# A nanobody against the strands and loops of a cyclin-dependent kinase regulatory subunit

The surface in question is a patch of beta strands, bordered by loops, on the eukaryotic cyclin-dependent kinases regulatory subunit. The binder is a nanobody (VHH).

Target sequence: MAHKQIYYSDKYFDEYYEYRHVMLPRELSKQVPKTHLMSEEEWRRLGVQQSLGWVHYMIHEPEPHILLFRRPLPKDQQK

Starting binder: QVQLVESGGGLVQPGRSLRLSCAASGYTISRALVAWYRQAPGKQRELVASILGEDRTYYADSVKGRFTISRDNGKNTVYLQMNSLKPEDTAVYYCNVIGGDYWGQGTQVTVSS

A model of the two together, with the target as the first chain:
Amino acid sequence: MAHKQIYYSDKYFDEYYEYRHVMLPRELSKQVPKTHLMSEEEWRRLGVQQSLGWVHYMIHEPEPHILLFRRPLPKDQQK
Amino acid sequence: QVQLVESGGGLVQPGRSLRLSCAASGYTISRALVAWYRQAPGKQRELVASILGEDRTYYADSVKGRFTISRDNGKNTVYLQMNSLKPEDTAVYYCNVIGGDYWGQGTQVTVSS
């Protein structure tokens, strides 16, 4: 077991938001709170590195190591 | 607009099979988290199965081994194959894309002898 890596998905979109999921390795996933959505400081502390504006918006409880993020699309990309 | 259309429900005898479909429009679902939920009368809506990307699936313990979630990105559709149906599977089944607040009317599945 040489390396832990955080996996960052490609982005996907609806009319108002862009989305991304981030998969944590098992050791980091033990540090994910099970009872609240993480603040930016909390998920950066886990080592997640992404631009500003991403919100941890949902817990997929069966797989809490998969972090679900969204942020509003810029207004010129909305319909 | 994102629109979801569930179909494939019906009345079946225990032990039979149904295949539910969730067709998406206004959005390409190939990378999204797509989930099937169900709600029986007097109960809370519960997660049944989910698929993230092409290969990350989850199943509730009550359906594991009997239900299979899959997607066909060419048809922008997610399926729930339900085998060995039991009376306790009776519910309205809903699909949901990206964990959002968009819920259709669902499709009724009734398992009764």

Numbering runs sequentially along each chain, with no antibody scheme. The target's strands contribute Tyr19, His21, Met23, Ile66 and Leu68, while its loops supply Lys11 to Glu15 on one side and much of Tyr57 to His65 on the other.

Every structure here is a computed model, and every outcome is a prediction drawn from such models. Each design changes the binder and is compared with the parent, the best design up to that point.

## CDR1 and CDR2

The starting binder has no dependable placement on the target, so its residues have no known partners. The first design makes Y27K in CDR1 and ranks lower. It too is unplaced, leaving no contacts to explain the result.

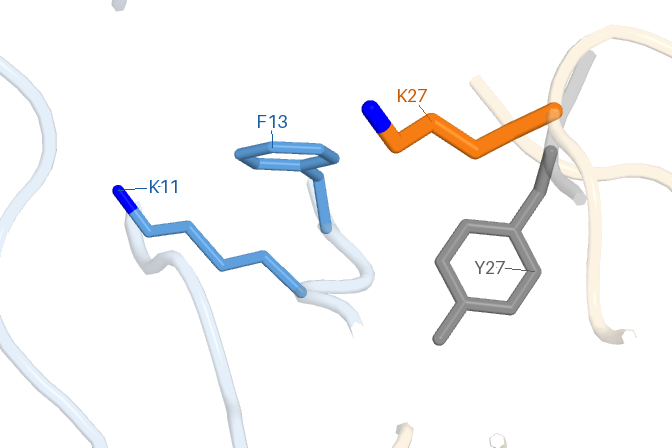
Y27K near target Lys11 and Phe13, with the old binder overlaid on the new pose; old side chains are gray, new ones orange and target residues blue. Only one of the repeated predictions is pictured each time, with dashes for its possible hydrogen bonds; the description keeps to bonds found in a majority of the models.

Y58L replaces a CDR2 tyrosine, likewise without assigned contacts. It is a poorer predicted binder, and the pose remains too uncertain to say why.

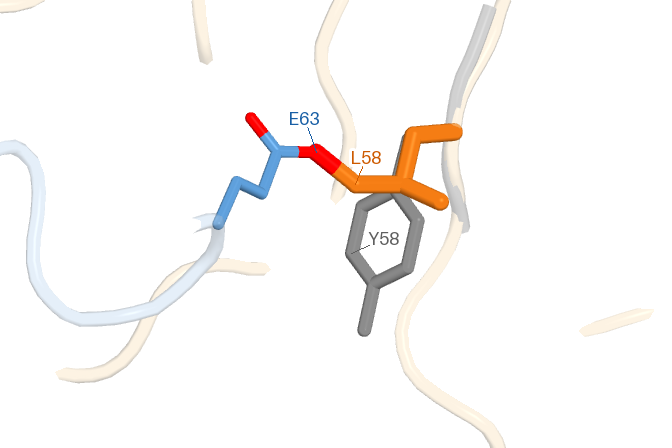
Y58L near target Glu63, with the old binder overlaid on the new pose.

L52I+R56Y changes two more CDR2 residues with no known partners. This design ranks higher and becomes the parent. A defined pose appears: Ile52 rests against target His21 and Ile66, while Tyr56 lies against Met23, Glu63, His65 and Ile66 and hydrogen-bonds to His65. An aromatic ring with a polar tip plausibly suits this partly greasy patch, though the two changes share the credit.

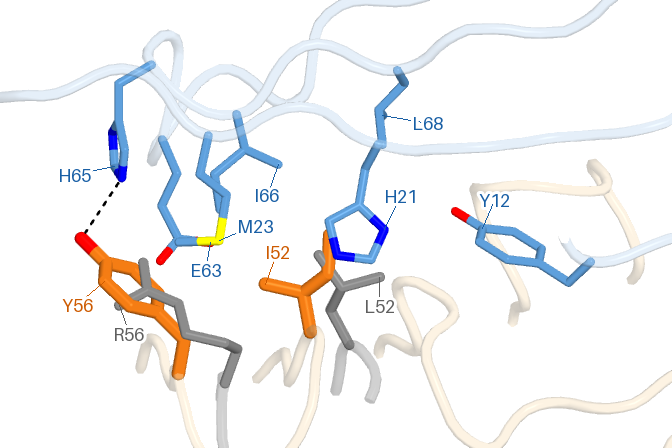
L52I+R56Y with target His21, Met23, Glu63, His65 and Ile66.

## CDR3 and CDR1 around target Tyr12 and Met58

I98L alters a CDR3 residue that leans on target Met58 and makes a backbone hydrogen bond to Tyr57. The change is predicted to be helpful and is kept. Leu98 instead meets target Tyr12 and Tyr19, perhaps because branching farther from the backbone fits those rings better.

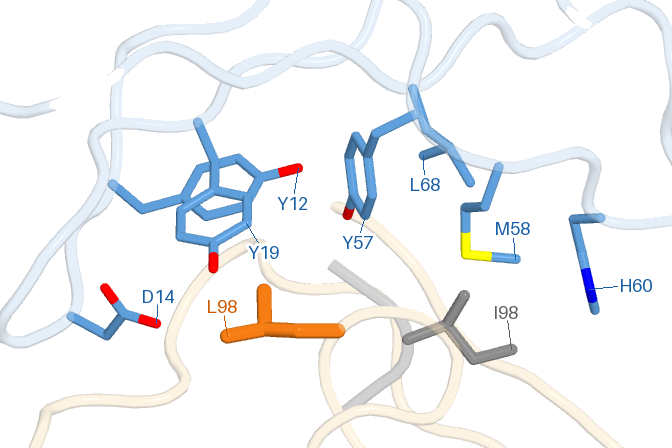
I98L with target Tyr12, Tyr19, Tyr57 and Met58.

In L33M+G99A, the original Leu33 sits against target His60 and Gly99 only grazes Met58. The design is far less likely to bind, by the model. It has no reliable pose, and this comparison cannot separate the two changes.

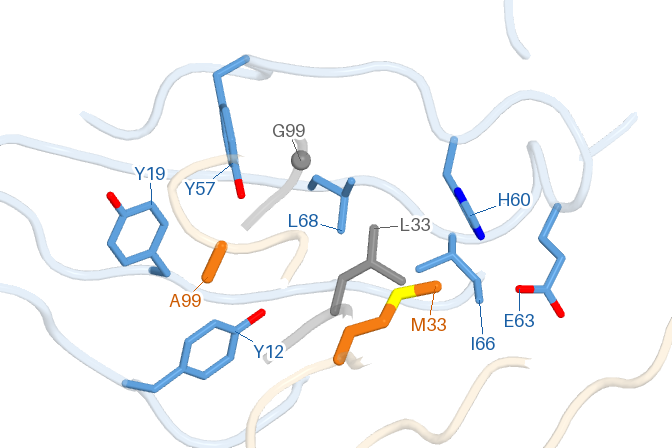
L33M+G99A with target Tyr19, Tyr57, His60 and Leu68.

A32M+G99Y enlarges both Ala32, which touches target Tyr12, and the glycine beside Met58. It ranks lower. Met32 keeps Tyr12, and Tyr99 contacts Met58 and His60, hydrogen-bonding to the latter. However, binder Arg31 loses target Asp10, Leu98 loses Tyr12, and Asp101 loses its salt bridge to Arg70. The new contacts apparently do not repay those losses.

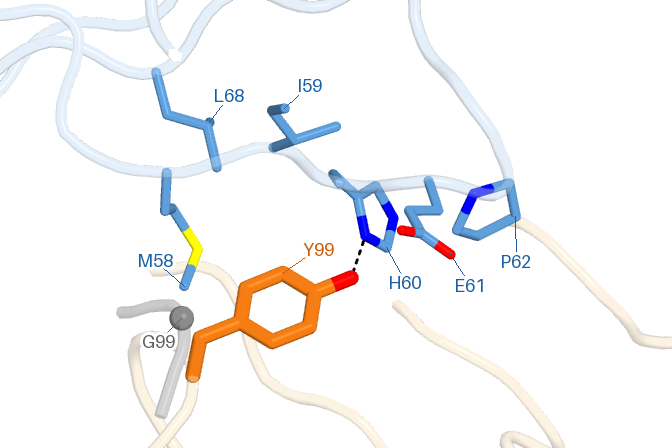
G99Y with target Met58 and His60.

G99A alone adds just a methyl group where the glycine brushes target Met58. It is predicted to be very harmful, and the placement becomes uncertain. This parent may need glycine's backbone freedom or small size there, but the contacts do not settle it.

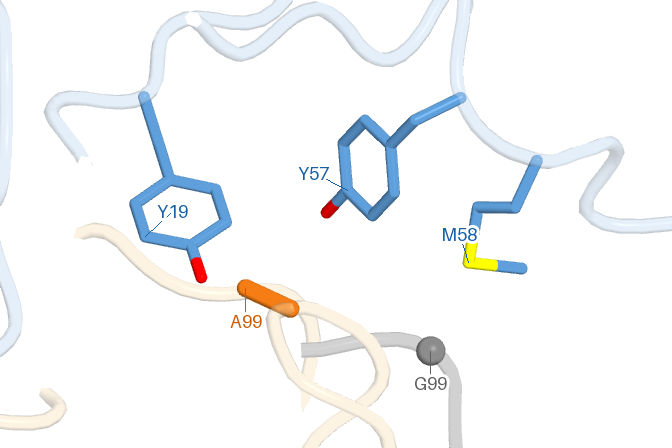
G99A overlaid on the parent's pose, near target Tyr19, Tyr57 and Met58.

A32L lengthens the side chain facing target Tyr12. The change is predicted to be harmless but no improvement, so the parent stays. Leu32 reaches Tyr19 as well, binder Thr28 gains hydrogen bonds to Glu15, and Leu98 picks up Tyr57. Against that, Arg31 gives up its salt bridge to Asp10 and Ile52 leaves Ile66, so the trade looks even.

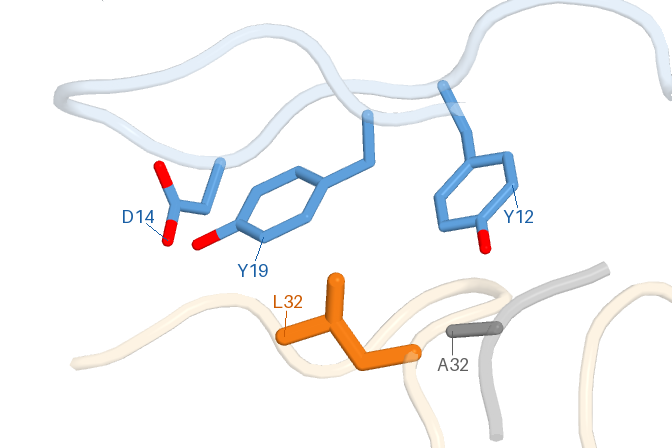
A32L with target Tyr12, Asp14 and Tyr19.

L33M alone swaps the leucine on target His60 for an unbranched, more flexible chain. It ranks much lower, with no trustworthy pose. Since methionine is also hydrophobic, leucine's shape seems to matter. Either half of L33M+G99A is thus damaging by itself on this parent.

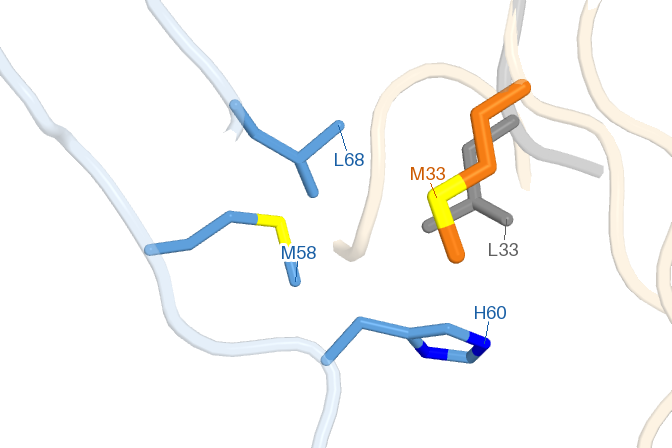
L33M with target Met58, His60 and Leu68.

## The loop bearing target Asp14 and Glu15

A32E+Y102I changes the alanine on target Tyr12 and a CDR3 tyrosine that hydrogen-bonds to Asp14. The result is a far poorer predicted binder that the model cannot place. A carboxylate near an acidic loop could be responsible, as could losing the tyrosine hydroxyl.

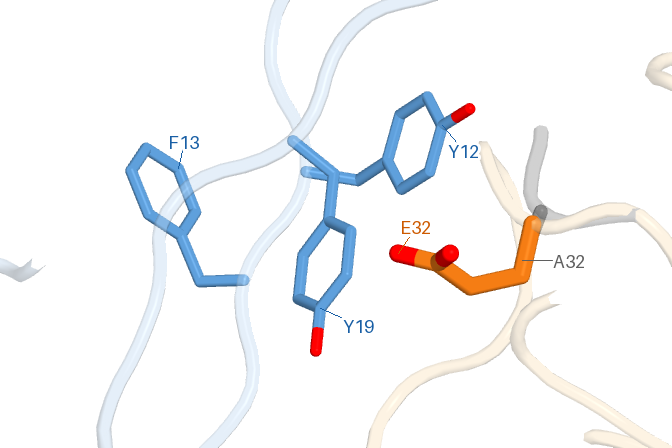
A32E overlaid on the parent's pose, near target Tyr12, Phe13 and Tyr19.

Y27K+A32L combines two earlier changes, with Tyr27 now lying against target Asp14 and Ala32 against Tyr12. It is more likely to bind, by the model, and takes over as parent. Lys27 forms a salt bridge with Asp14, and Leu32 spans Tyr12 and Tyr19. As with A32L alone, Thr28 bonds to Glu15, Leu98 gains Tyr57 and Arg31 leaves Asp10; here Leu98 also leaves Tyr12.

Because A32L alone was neutral, the lysine appears to tip the balance. Its earlier poor showing came in a binder with no settled pose to bring the charges together.

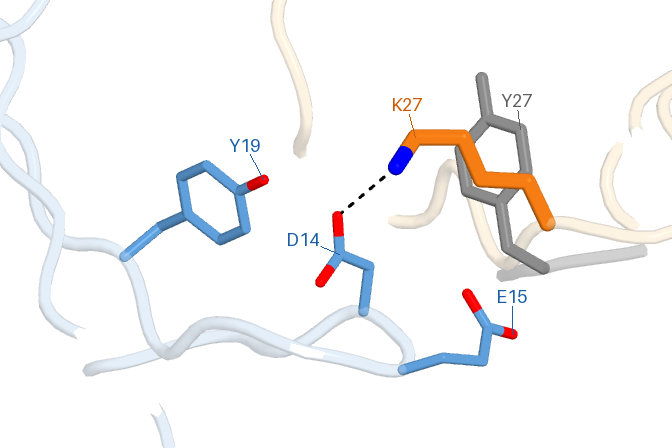
Y27K near target Asp14, Glu15 and Tyr19, with the old binder overlaid on the new pose.

T28K+G99V replaces the threonine that bonds to target Glu15 through both backbone and side chain, along with the glycine skimming Met58. The design ranks far lower and loses its defined placement. Lysine may not reproduce threonine's short-range hydrogen bond despite its complementary charge, or valine may crowd CDR3.

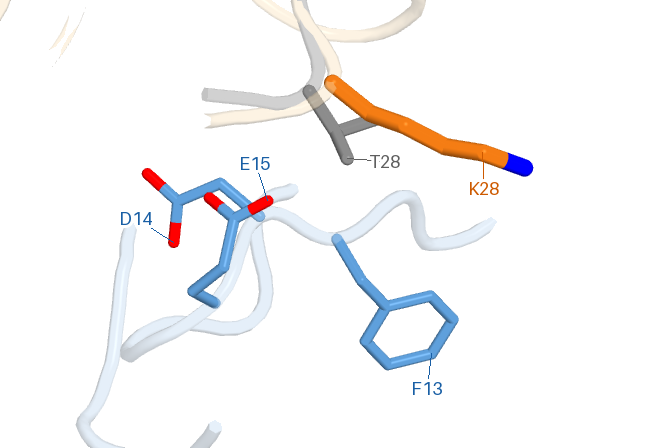
T28K overlaid on the parent's pose, near target Phe13, Asp14 and Glu15.

K27G removes the side chain paired with target Asp14. This is predicted to be strongly harmful, and no clear pose survives. That supports a role for the salt bridge, although glycine could also loosen CDR1.

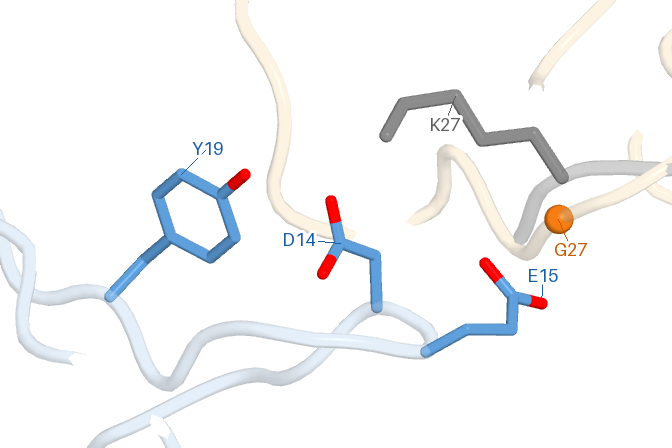
K27G overlaid on the parent's pose, near target Asp14, Glu15 and Tyr19.

## The target's strands and neighboring loops

L32V shortens the leucine spanning target Tyr12 and Tyr19. It is a much poorer predicted binder. Val32 keeps Tyr12 but misses Tyr19, suggesting that reach matters in this parent. Earlier, alanine did about as well as leucine, so the preference seems to depend on the rest of CDR1.

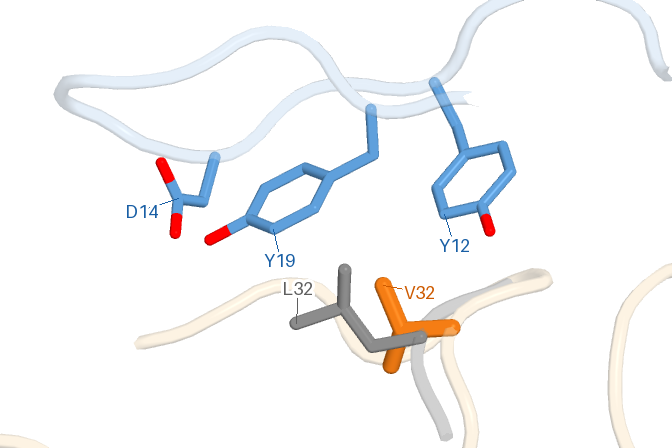
L32V with target Tyr12, Asp14 and Tyr19.

S30I+I52R alters a serine at the fringe of target Tyr12 and the isoleucine now lodged against His21 and Leu68. By the model, it is much less likely to bind, and its position is unresolved. A long, charged arginine on that largely nonpolar patch is a reasonable suspect, but Ile30 cannot be cleared.

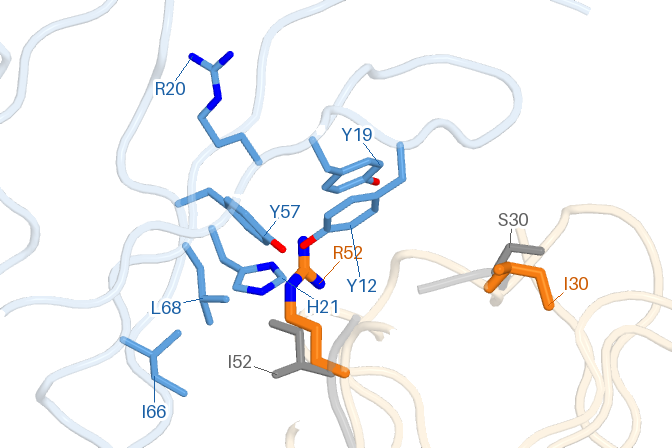
S30I+I52R overlaid on the parent's pose, near target Tyr12, His21, Ile66 and Leu68.

R31I+Y56M replaces the arginine resting on target Tyr12 and the tyrosine that covers Met23 and Ile66 while bonding to His65. It ranks well below the parent, without a credible pose. Methionine offers neither ring nor hydroxyl, and isoleucine removes a positive charge near the acidic loop; either loss might count.

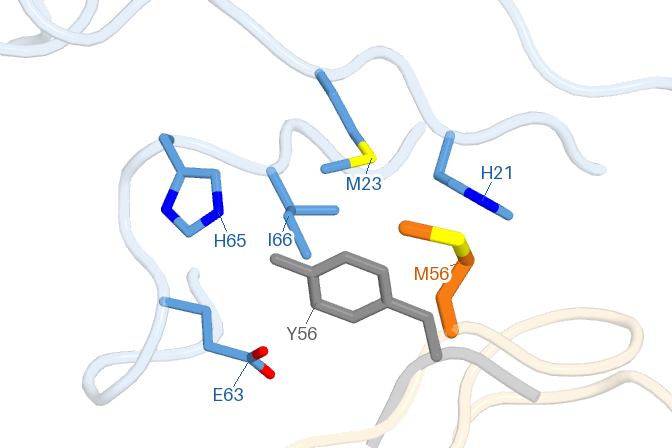
Y56M with target His21, Met23, His65 and Ile66.

L32A+Y58R changes the leucine on target Tyr12 and Tyr19 and the tyrosine against Pro62 and Glu63. The pair is predicted to be very harmful, leaving the binder unplaced. Alanine presumably falls short of Tyr19, as valine did, so the effect of giving up the ring on Pro62 remains unclear.

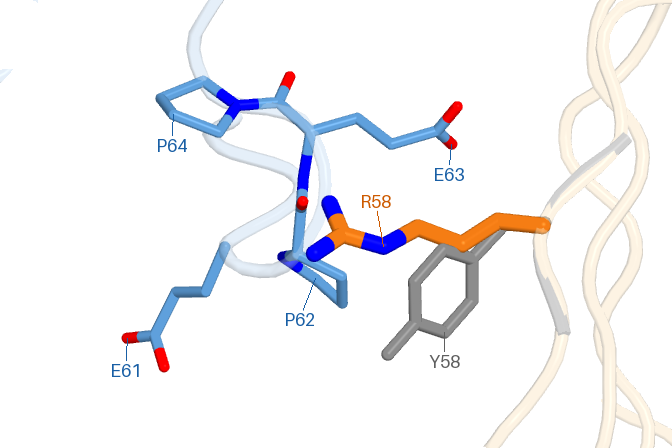
Y58R overlaid on the parent's pose, near target Pro62 and Glu63.

G99A returns on the parent carrying Lys27 and Leu32, where Gly99 still makes only glancing contact with target Met58. This time the design ranks higher and is carried forward. Ala99 nestles against Tyr19 and Tyr57, Leu98 moves from Tyr57 to Met58, and Leu33 trades Met58 for Leu68. The same change was very damaging before, so the CDR1 changes probably seat the binder in a way that leaves room for a methyl group.

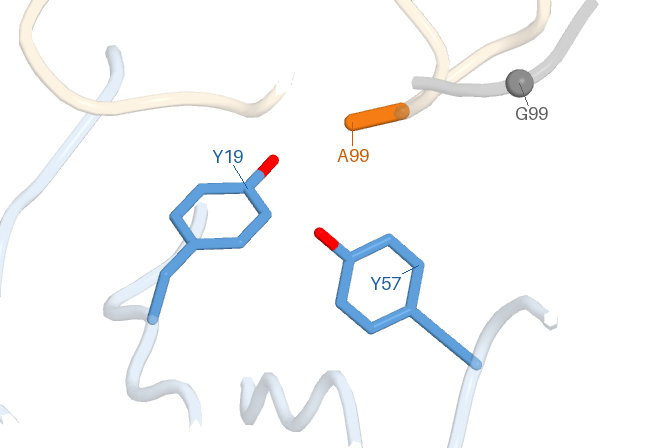
G99A near target Tyr19 and Tyr57, with the old binder overlaid on the new pose.

L33N+G53N puts amides in place of the leucine on target His60 and Leu68 and a glycine just within reach of His21. It is a far poorer predicted binder with no dependable pose. Losing leucine's fit would agree with L33M, though Asn53 may also crowd the strand.

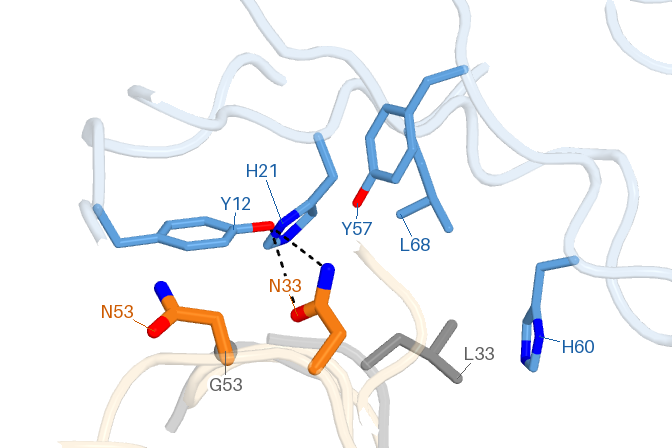
L33N+G53N with target His21, His60 and Leu68.

## What this surface asks of a binder

The best design carries Y27K+A32L+L52I+R56Y+I98L+G99A. It ranks far above the start and has a confidently modeled interface.

Final binder: QVQLVESGGGLVQPGRSLRLSCAASGKTISRLLVAWYRQAPGKQRELVASIIGEDYTYYADSVKGRFTISRDNGKNTVYLQMNSLKPEDTAVYYCNVLAGDYWGQGTQVTVSS

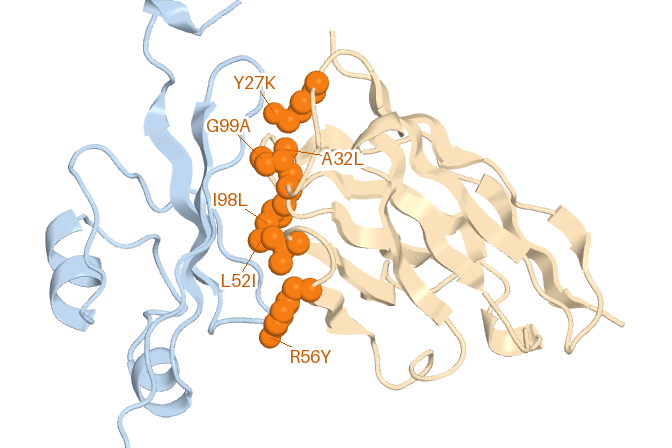
The final complex, with the target pale blue, the binder pale orange and side chains that differ from the start as orange spheres.

At the acidic loop, the predictions favor binder Lys27 opposite target Asp14, with Thr28 hydrogen-bonding to Glu15. In the middle they favor closely fitted nonpolar side chains: Leu32 across Tyr12 and Tyr19, Leu33 on His60 and Leu68, Ile52 on His21 and Ile66, and Leu98 on Met58. A small alanine at 99 suits Tyr19 and Tyr57, but only once Lys27 and Leu32 are present.

On the far side, the model places binder Tyr56 over target Met23 and Ile66, bonded to His65, and Tyr58 against Pro62 and Glu63. Binder Ser50 hydrogen-bonds to His60 and Glu63 and framework Leu47 touches Pro62, though neither was varied.

The predictions argue against removing the side chain at 27, shortening Leu32 in this setting, or replacing Leu33 even with methionine. With less certainty, since these changes came in pairs, they also disfavor charge at 32 or 52, bulk at 99 and loss of the Tyr56 ring.